An exposed patch of aspartates and aromatic rings poses a double problem for a binder: the carboxylates need partners to replace the water they give up, and the rings need side chains that fit against them. The target here, a Fibrobacter succinogenes major paralogous domain-containing protein from Phaeodactylibacter sp., presented such a patch to a minibinder of 94 residues. All structures and effects on binding were computed rather than measured, each outcome reflecting how a predicted interface was judged.

Target sequence: MAENLNYEVVDSWCYENKSSNCNKYGRLYNWEAANKACQTVGWHLPTDQEWQEMAKLYGGADDDANEGGKAAFQALIKDGKSGFNALLGGWRSTNGSFAYLGFNGRYWSATEDTAGYAWYYDFYRSYDKLYRDYDNKSLGFSCRCVKGAPSNGID

Starting binder sequence: RRLRRNVPGGLPTQDFEIAVRRLKRLKEYYRRVLAQGGSPEQQQEVRDIFTFILSHFGLDTDDEEGLEEAYEEFQAAAAANDDQALIEFMEEFR

Structure prediction before any mutation:
Amino acid sequence: MAENLNYEVVDSWCYENKSSNCNKYGRLYNWEAANKACQTVGWHLPTDQEWQEMAKLYGGADDDANEGGKAAFQALIKDGKSGFNALLGGWRSTNGSFAYLGFNGRYWSATEDTAGYAWYYDFYRSYDKLYRDYDNKSLGFSCRCVKGAPSNGID
Amino acid sequence: RRLRRNVPGGLPTQDFEIAVRRLKRLKEYYRRVLAQGGSPEQQQEVRDIFTFILSHFGLDTDDEEGLEEAYEEFQAAAAANDDQALIEFMEEFR
């Protein structure tokens, strides 16, 4: 999917609640809403393994255990060689405030870490890196859905 | 230490681990900024990210004196490349 999802569901928002930001960046979703929205359009939210496999084509994400993420950021960001065209759509805090439009693009994965937390991928402009990270499921992040059955890394 | 959390109770274990990880990443970035003769804009960016990390985890960043003390501790830990100092800083809030 080469565009951020803009499908409206409960617990989704336009950045600063402005429809023009949805038109440009797509919606921000909490984790449950991202899963539901992808399923509703007949696709799925990518698993952590699917994200890792895509990032590994370009050297992988930075995940604290392994430094990396610069080549993957360059390849996957808008106008990068992959064609993925990640956007820096910012994110929404648990208290409903918005931050970092144009600086961070954060994308949910379908994979939980522990109860209340899920894995996501952070295009971090200031650090020039793609990070693999996890945080509270109630945060509002960008969403890209993919076709087919979810992959859990058996391949 | 002057900073306090805006909410009752300590940081959950996951939030503590996330906060430490983000401070370590900021330390690595700040060290690059300093090594390159860091512009006032880049140095302000580091301070803004530090403030945002603390605010994200519920610390009272409106306490200007407490925030300044915490940032000076961060700068000292970064200059010494001292991850343990960052861990110990966040332990105060568990």

The binder approached with two helices. The first laid Arg21, Arg22 and Arg25 across the target's Asp64, Asp133 and Asp135, while the second brought Phe52 and His56 against the target's Trp91. Each step was made on the best design so far and compared with it.

In the first step, R25F probably left the binder holding the target far less tightly, according to the prediction. Arg25 had formed a salt bridge with the target's Asp133 and rested against Tyr131. A phenyl ring could in principle meet the tyrosine but offered the carboxylate nothing, which may explain why the variant could not be placed reliably.

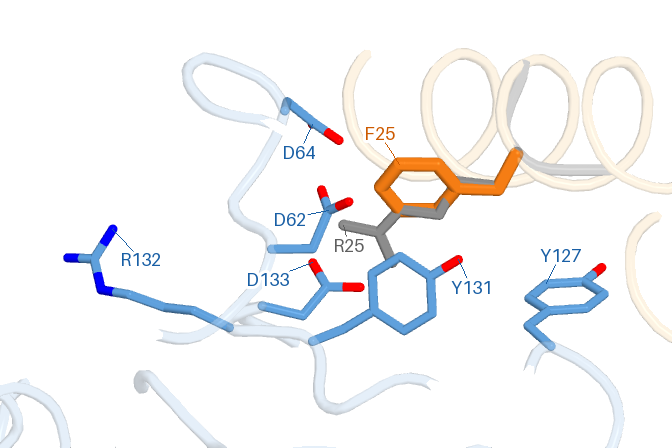
R25F overlaid on the earlier pose, with the old side chain gray, the new one orange and target residues, including Tyr131 and Asp133, blue. Here and below, any dashes link polar atoms that lie close in one sampled model; some don't hold up in repeat predictions, and the text doesn't count them.

The combined change of I18F and R32Y seemed to hurt predicted binding badly. Ile18 had nestled among the target's Tyr117, Tyr134 and Asp135, whereas the binder's Arg32 only grazed the target's Tyr127. No dependable complex emerged. Crowding by the larger ring at position 18 was a plausible cause, although neither substitution was tried alone.

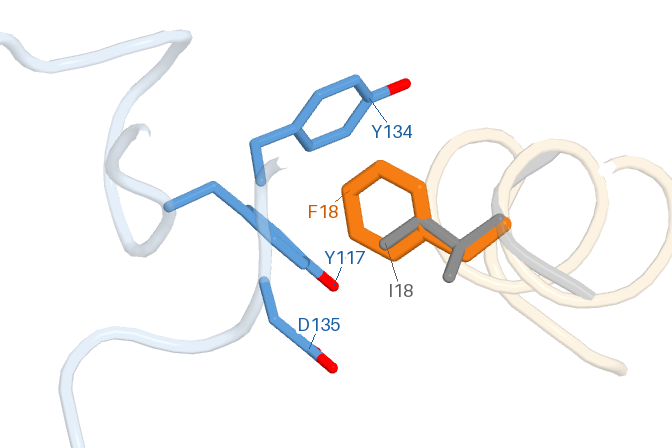
I18F overlaid on the earlier pose beside the target's Tyr117, Tyr134 and Asp135.

With Q14W and R21Y, computed binding went down. Trp14 kept the glutamine's hydrogen bond to the target's Thr114 and contact with Tyr117, and also reached Tyr134. The binder's Tyr21 hydrogen-bonded to the target's Asp62 but gave up the arginine's salt bridges to Asp64 and Asp133. The new contacts, including a bridge from the binder's Lys24 to the target's Asp64, apparently did not repay that loss.

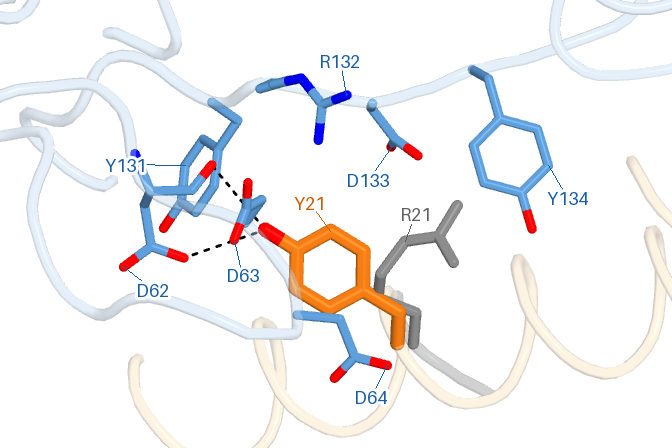
R21Y among the target's Asp62, Asp63, Asp64 and Asp133.

Together, E45M and I49V were predicted to leave the binder much more weakly attached, and its position became uncertain. Glu45 had hydrogen-bonded to the target's Ser126, a role for which methionine is poorly suited. The binder's Ile49 had only brushed the target's Tyr100, Tyr124 and Tyr127, and valine would reach less far. Either loss could have contributed.

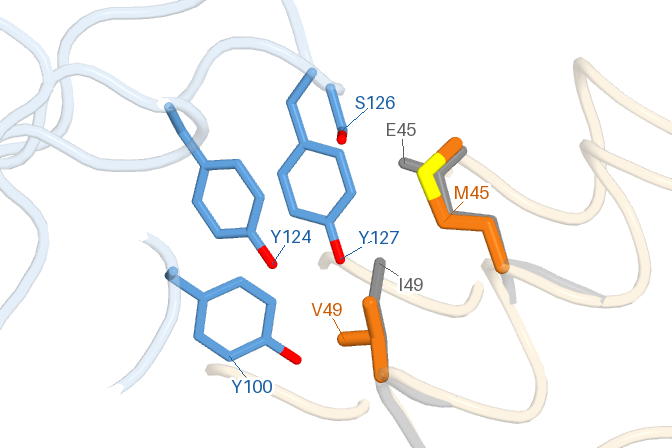
E45M and I49V on the earlier pose, near the target's Tyr100, Ser126 and Tyr127.

The Y29S substitution appeared to do great harm to modelled binding. The binder's Tyr29 had lain against the target's Tyr127, and with serine no convincing arrangement was found. Serine retains a hydroxyl but lacks the ring, suggesting that aromatic surface and reach mattered here.

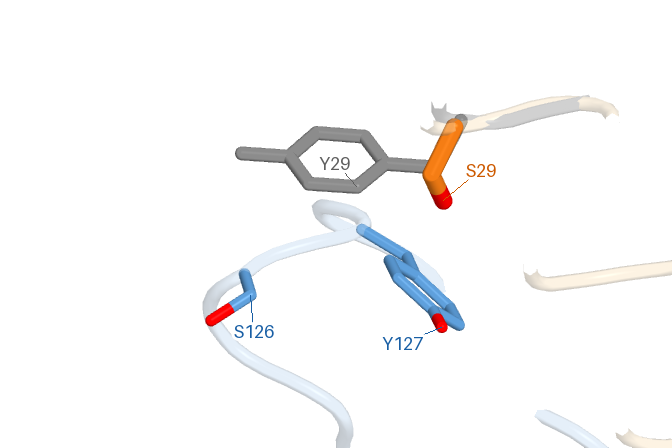
Y29S on the earlier pose, facing the target's Ser126 and Tyr127.

Predicted binding fell with D15T. Asp15 had hydrogen-bonded to the target's Tyr117 while sitting near the like charge of Asp135. Threonine removed that repulsion but merely leaned on the tyrosine, and the binder's His56 lost its contacts with the target's Asp135 and Leu139. The lost interactions seemed to outweigh the electrostatic relief.

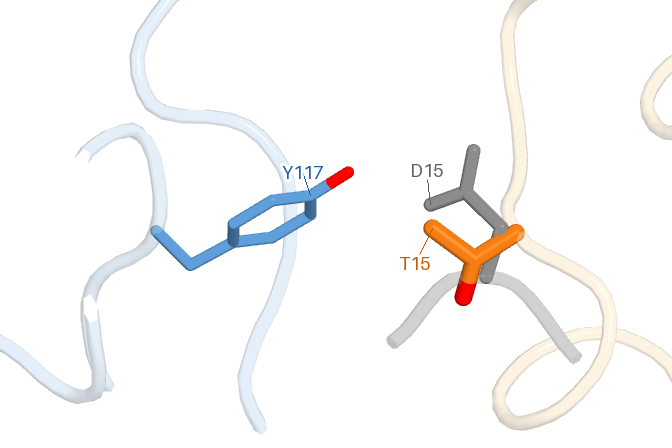
D15T next to the target's Tyr117.

On its own, R21Y was expected to leave the binder gripping far less tightly. Arg21 had paired with the target's Asp64 and Asp133 and lain against Tyr134; the neutral replacement yielded no trustworthy complex. The milder decline when Q14W accompanied it suggested that tryptophan had partly compensated.

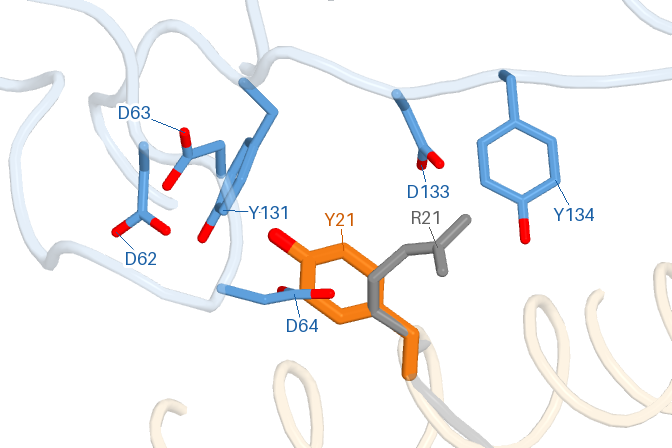
R21Y superimposed on the earlier pose, with the target's Asp64, Asp133 and Tyr134.

The pairing of Q14I with R25K seemed to damage computed binding severely, leaving the binder without a clear placement. Isoleucine could not reproduce the side-chain hydrogen bonding of Gln14, whose partner was the target's Thr114. Lysine kept the charge of Arg25 but lacked the flat guanidinium group suited to the target's Asp133 and Tyr131. The two effects could not be separated.

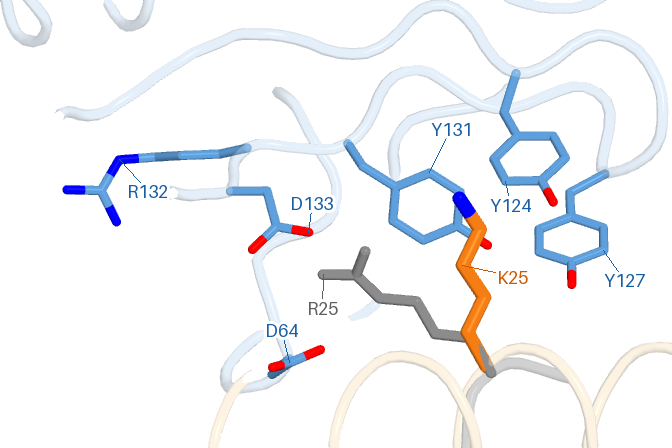
R25K superimposed on the earlier pose, near the target's Tyr131 and Asp133.

With E17R and E45D, predicted binding went up. Position 17 only skimmed the target's Tyr134 before and after, and the binder's shorter Asp45 kept the hydrogen bond to the target's Ser126. Elsewhere, the binder's Gln14 gained hydrogen bonds to the target's Asp113 and Tyr134. Removing a negative charge near an acidic surface may have helped, but neither substitution was isolated. Both were carried forward.

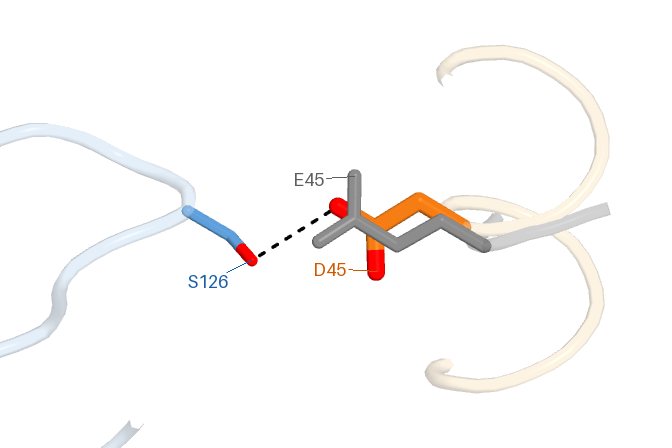
E45D beside the target's Ser126.

In the model, R17V left the binder holding about as tightly as the best design so far. Valine, like arginine, scarcely met the target's Tyr134, and the binder's Gln14 lost its hydrogen bond to that residue. Neither this bond nor a positive charge at position 17 therefore seemed essential. Arg17 was retained.

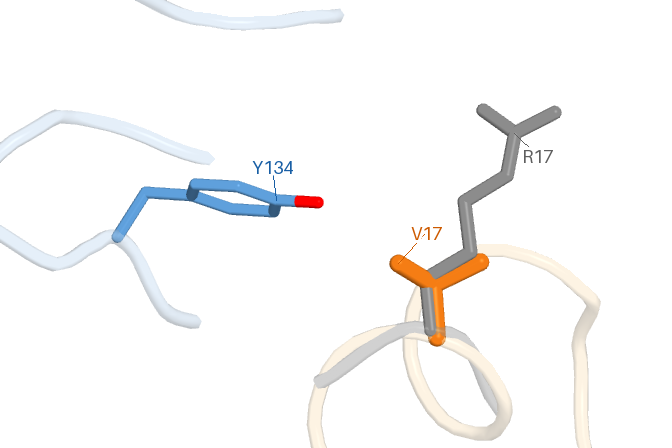
R17V beside the target's Tyr134.

The change combining R17E and R22A appeared to hurt greatly in the prediction, and no reliable complex remained. Arg22 had bridged the target's Asp133 and Asp135 and hydrogen-bonded to Tyr120, despite the nearby charge of the target's Arg106. Alanine could supply none of this, though restoring the binder's Glu17 may have added to the cost.

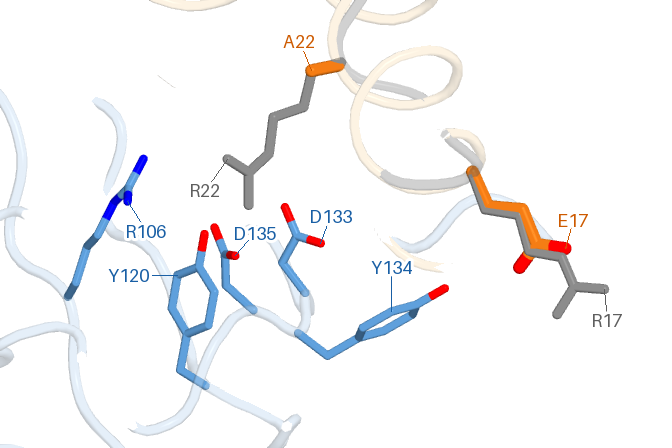
R22A and R17E on the earlier pose, with the target's Tyr120, Asp133, Tyr134 and Asp135.

Modelled binding dropped steeply with R25A and F52W. In the best design so far, Arg25 paired with the target's Asp64 and Asp133 and lay against Tyr131; alanine touched only Tyr127. Tryptophan at position 52 kept the target's Tyr100 but lost Trp91 and Ala99, and the binder's Arg21 slipped off the target's Tyr134. The missing salt bridges were a likely, though unisolated, cause.

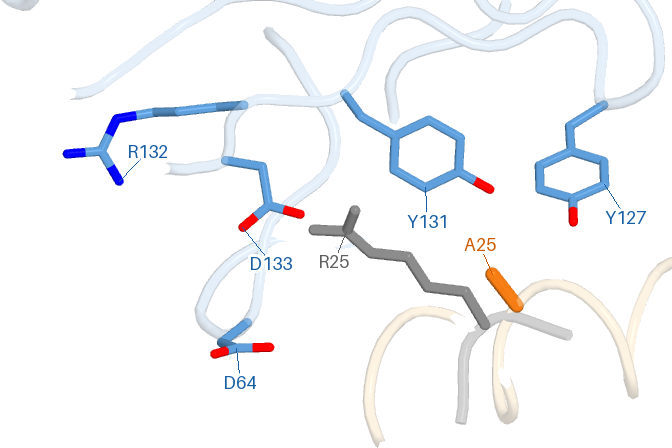
R25A among the target's Asp64, Tyr127, Tyr131 and Asp133.

Together, R17K and R22Y probably left a far looser complex, as computed, with no well-defined geometry. Lysine conserved the charge at a peripheral position that had tolerated valine. Suspicion thus fell on the binder's Tyr22, which could not replace the salt bridges to the target's Asp133 and Asp135.

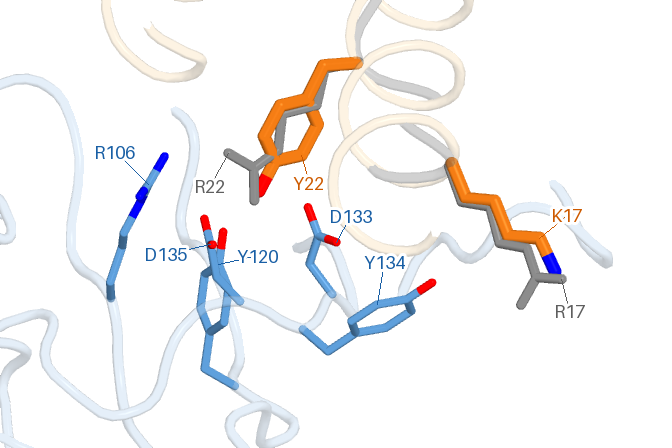
R22Y and R17K overlaid on the earlier pose, near the target's Asp133, Tyr134 and Asp135.

The R22Y substitution alone also seemed very harmful to predicted binding. The binder again could not be positioned with confidence, so the change at position 22 was sufficient. A bulky neutral ring was presumably a poor match for the target's Asp133 and Asp135, even with a hydroxyl to offer.

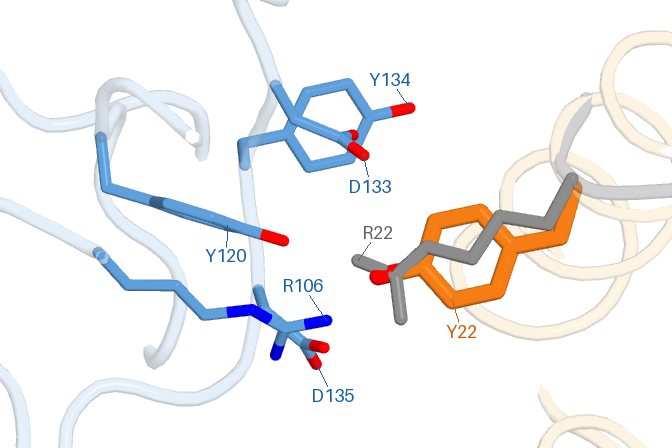
R22Y on the earlier pose, among the target's Arg106, Tyr120, Asp133 and Asp135.

When R22Y was joined by F52L, computed binding went sharply down. Leucine replaced the ring that had rested on the target's Trp91, Ala99 and Tyr100, and no credible arrangement resulted. Because R22Y had done as much by itself, this step showed only that leucine did not rescue it.

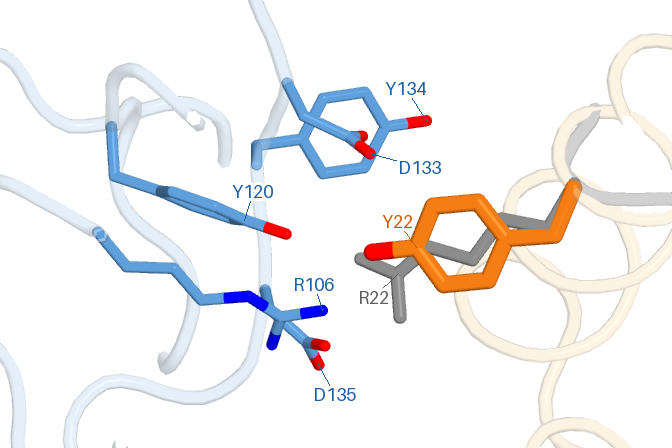
R22Y superimposed on the earlier pose, facing the target's Tyr120, Asp133 and Asp135.

F52N was predicted to leave the binder holding the target more tightly. Phe52 had touched the target's Trp91, Ala99 and Tyr100, whereas asparagine touched only Tyr100, so the contacts did not explain the gain. A small amide may simply have been easier to accommodate there. Asn52 joined Arg17 and Asp45 in the best design so far.

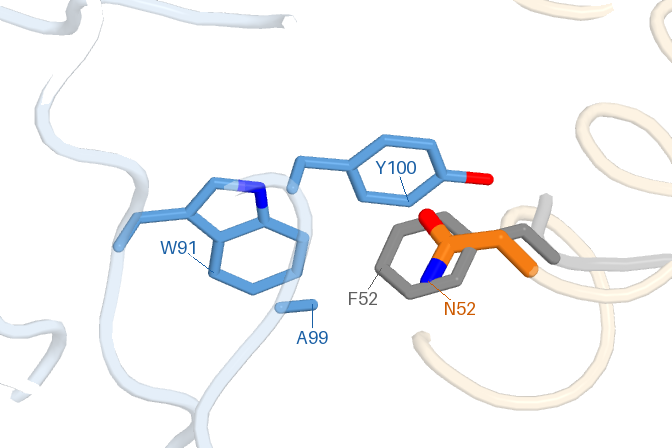
F52N beside the target's Trp91, Ala99 and Tyr100.

The double change of R25A and D45S seemed to weaken modelled binding greatly, and the binder's placement became doubtful. Alanine removed the charge that had engaged the target's Asp64 and Asp133, while serine may have been too short to reach the target's Ser126. The result agreed with earlier losses of the binder's Arg25, without clearing D45S.

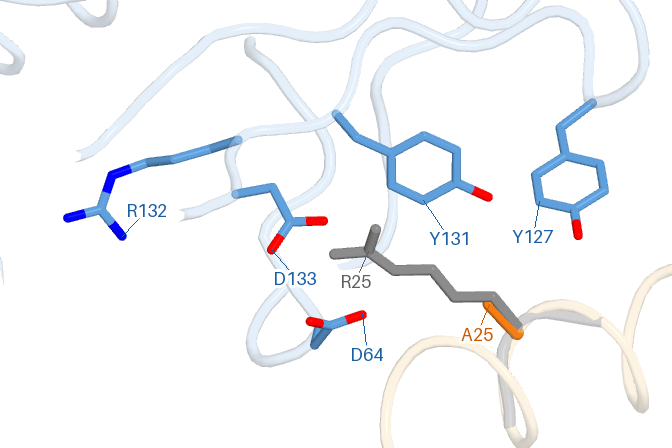
R25A overlaid on the earlier pose, with the target's Asp64, Tyr131 and Asp133.

With R22S and I49A, predicted binding fell a long way. Ser22 made no lasting contact where arginine had held the target's Tyr120, Asp133 and Asp135. The binder's Ile49 had pressed against the target's Tyr127, but alanine merely grazed Tyr100, and the binder's Asp45 lost its bond to the target's Ser126. New contacts from the binder's Gln14 and Asn52, to the target's Tyr134 and Tyr100 respectively, evidently fell short of compensating.

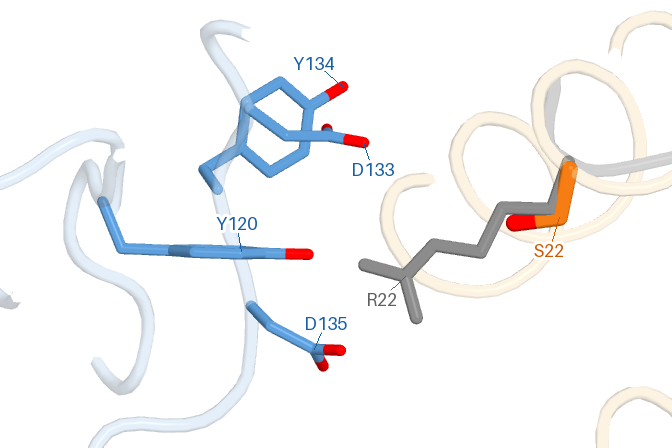
R22S near the target's Tyr120, Asp133 and Asp135.

The best design overall carried E17R, E45D and F52N. It was predicted to bind far better than the starting design, through a confidently modelled interface.

Final binder sequence: RRLRRNVPGGLPTQDFRIAVRRLKRLKEYYRRVLAQGGSPEQQQDVRDIFTNILSHFGLDTDDEEGLEEAYEEFQAAAAANDDQALIEFMEEFR

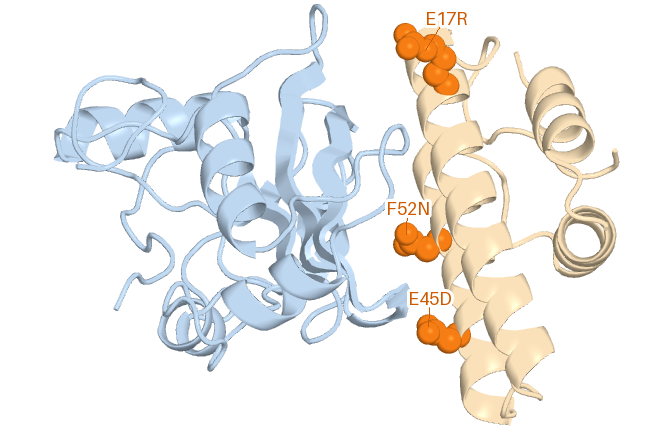
The whole final complex, with the target pale blue, the binder pale orange and the side chains changed by E17R, E45D and F52N as orange spheres.

Above all, the predictions favored arginines at binder positions 21, 22 and 25, converging on the target's Asp133 and extending to Asp64 and Asp135. Every variant lacking one fared worse, and a single aromatic replacement at any of them was enough. Around this charged centre, the favored binder kept hydrogen-bonding side chains at Gln14 and Asp15 for the target's Asp113, Thr114 and Tyr117, a branched aliphatic Ile18 against the target's Tyr117 and Tyr134, and a ring at position 29 for the target's Tyr127.

On the second helix, the favored arrangement set Asp45 against the target's Ser126, Ile49 against its Tyr127, a small polar Asn52 against its Tyr100, and His56 against its Trp91, Asp135 and Leu139, although His56 was never varied. Position 17, at the margin of the first helix, accepted arginine or valine. The predictions argued against neutralizing the central arginines, trimming Tyr29, or adding aromatic bulk merely because the target was rich in rings.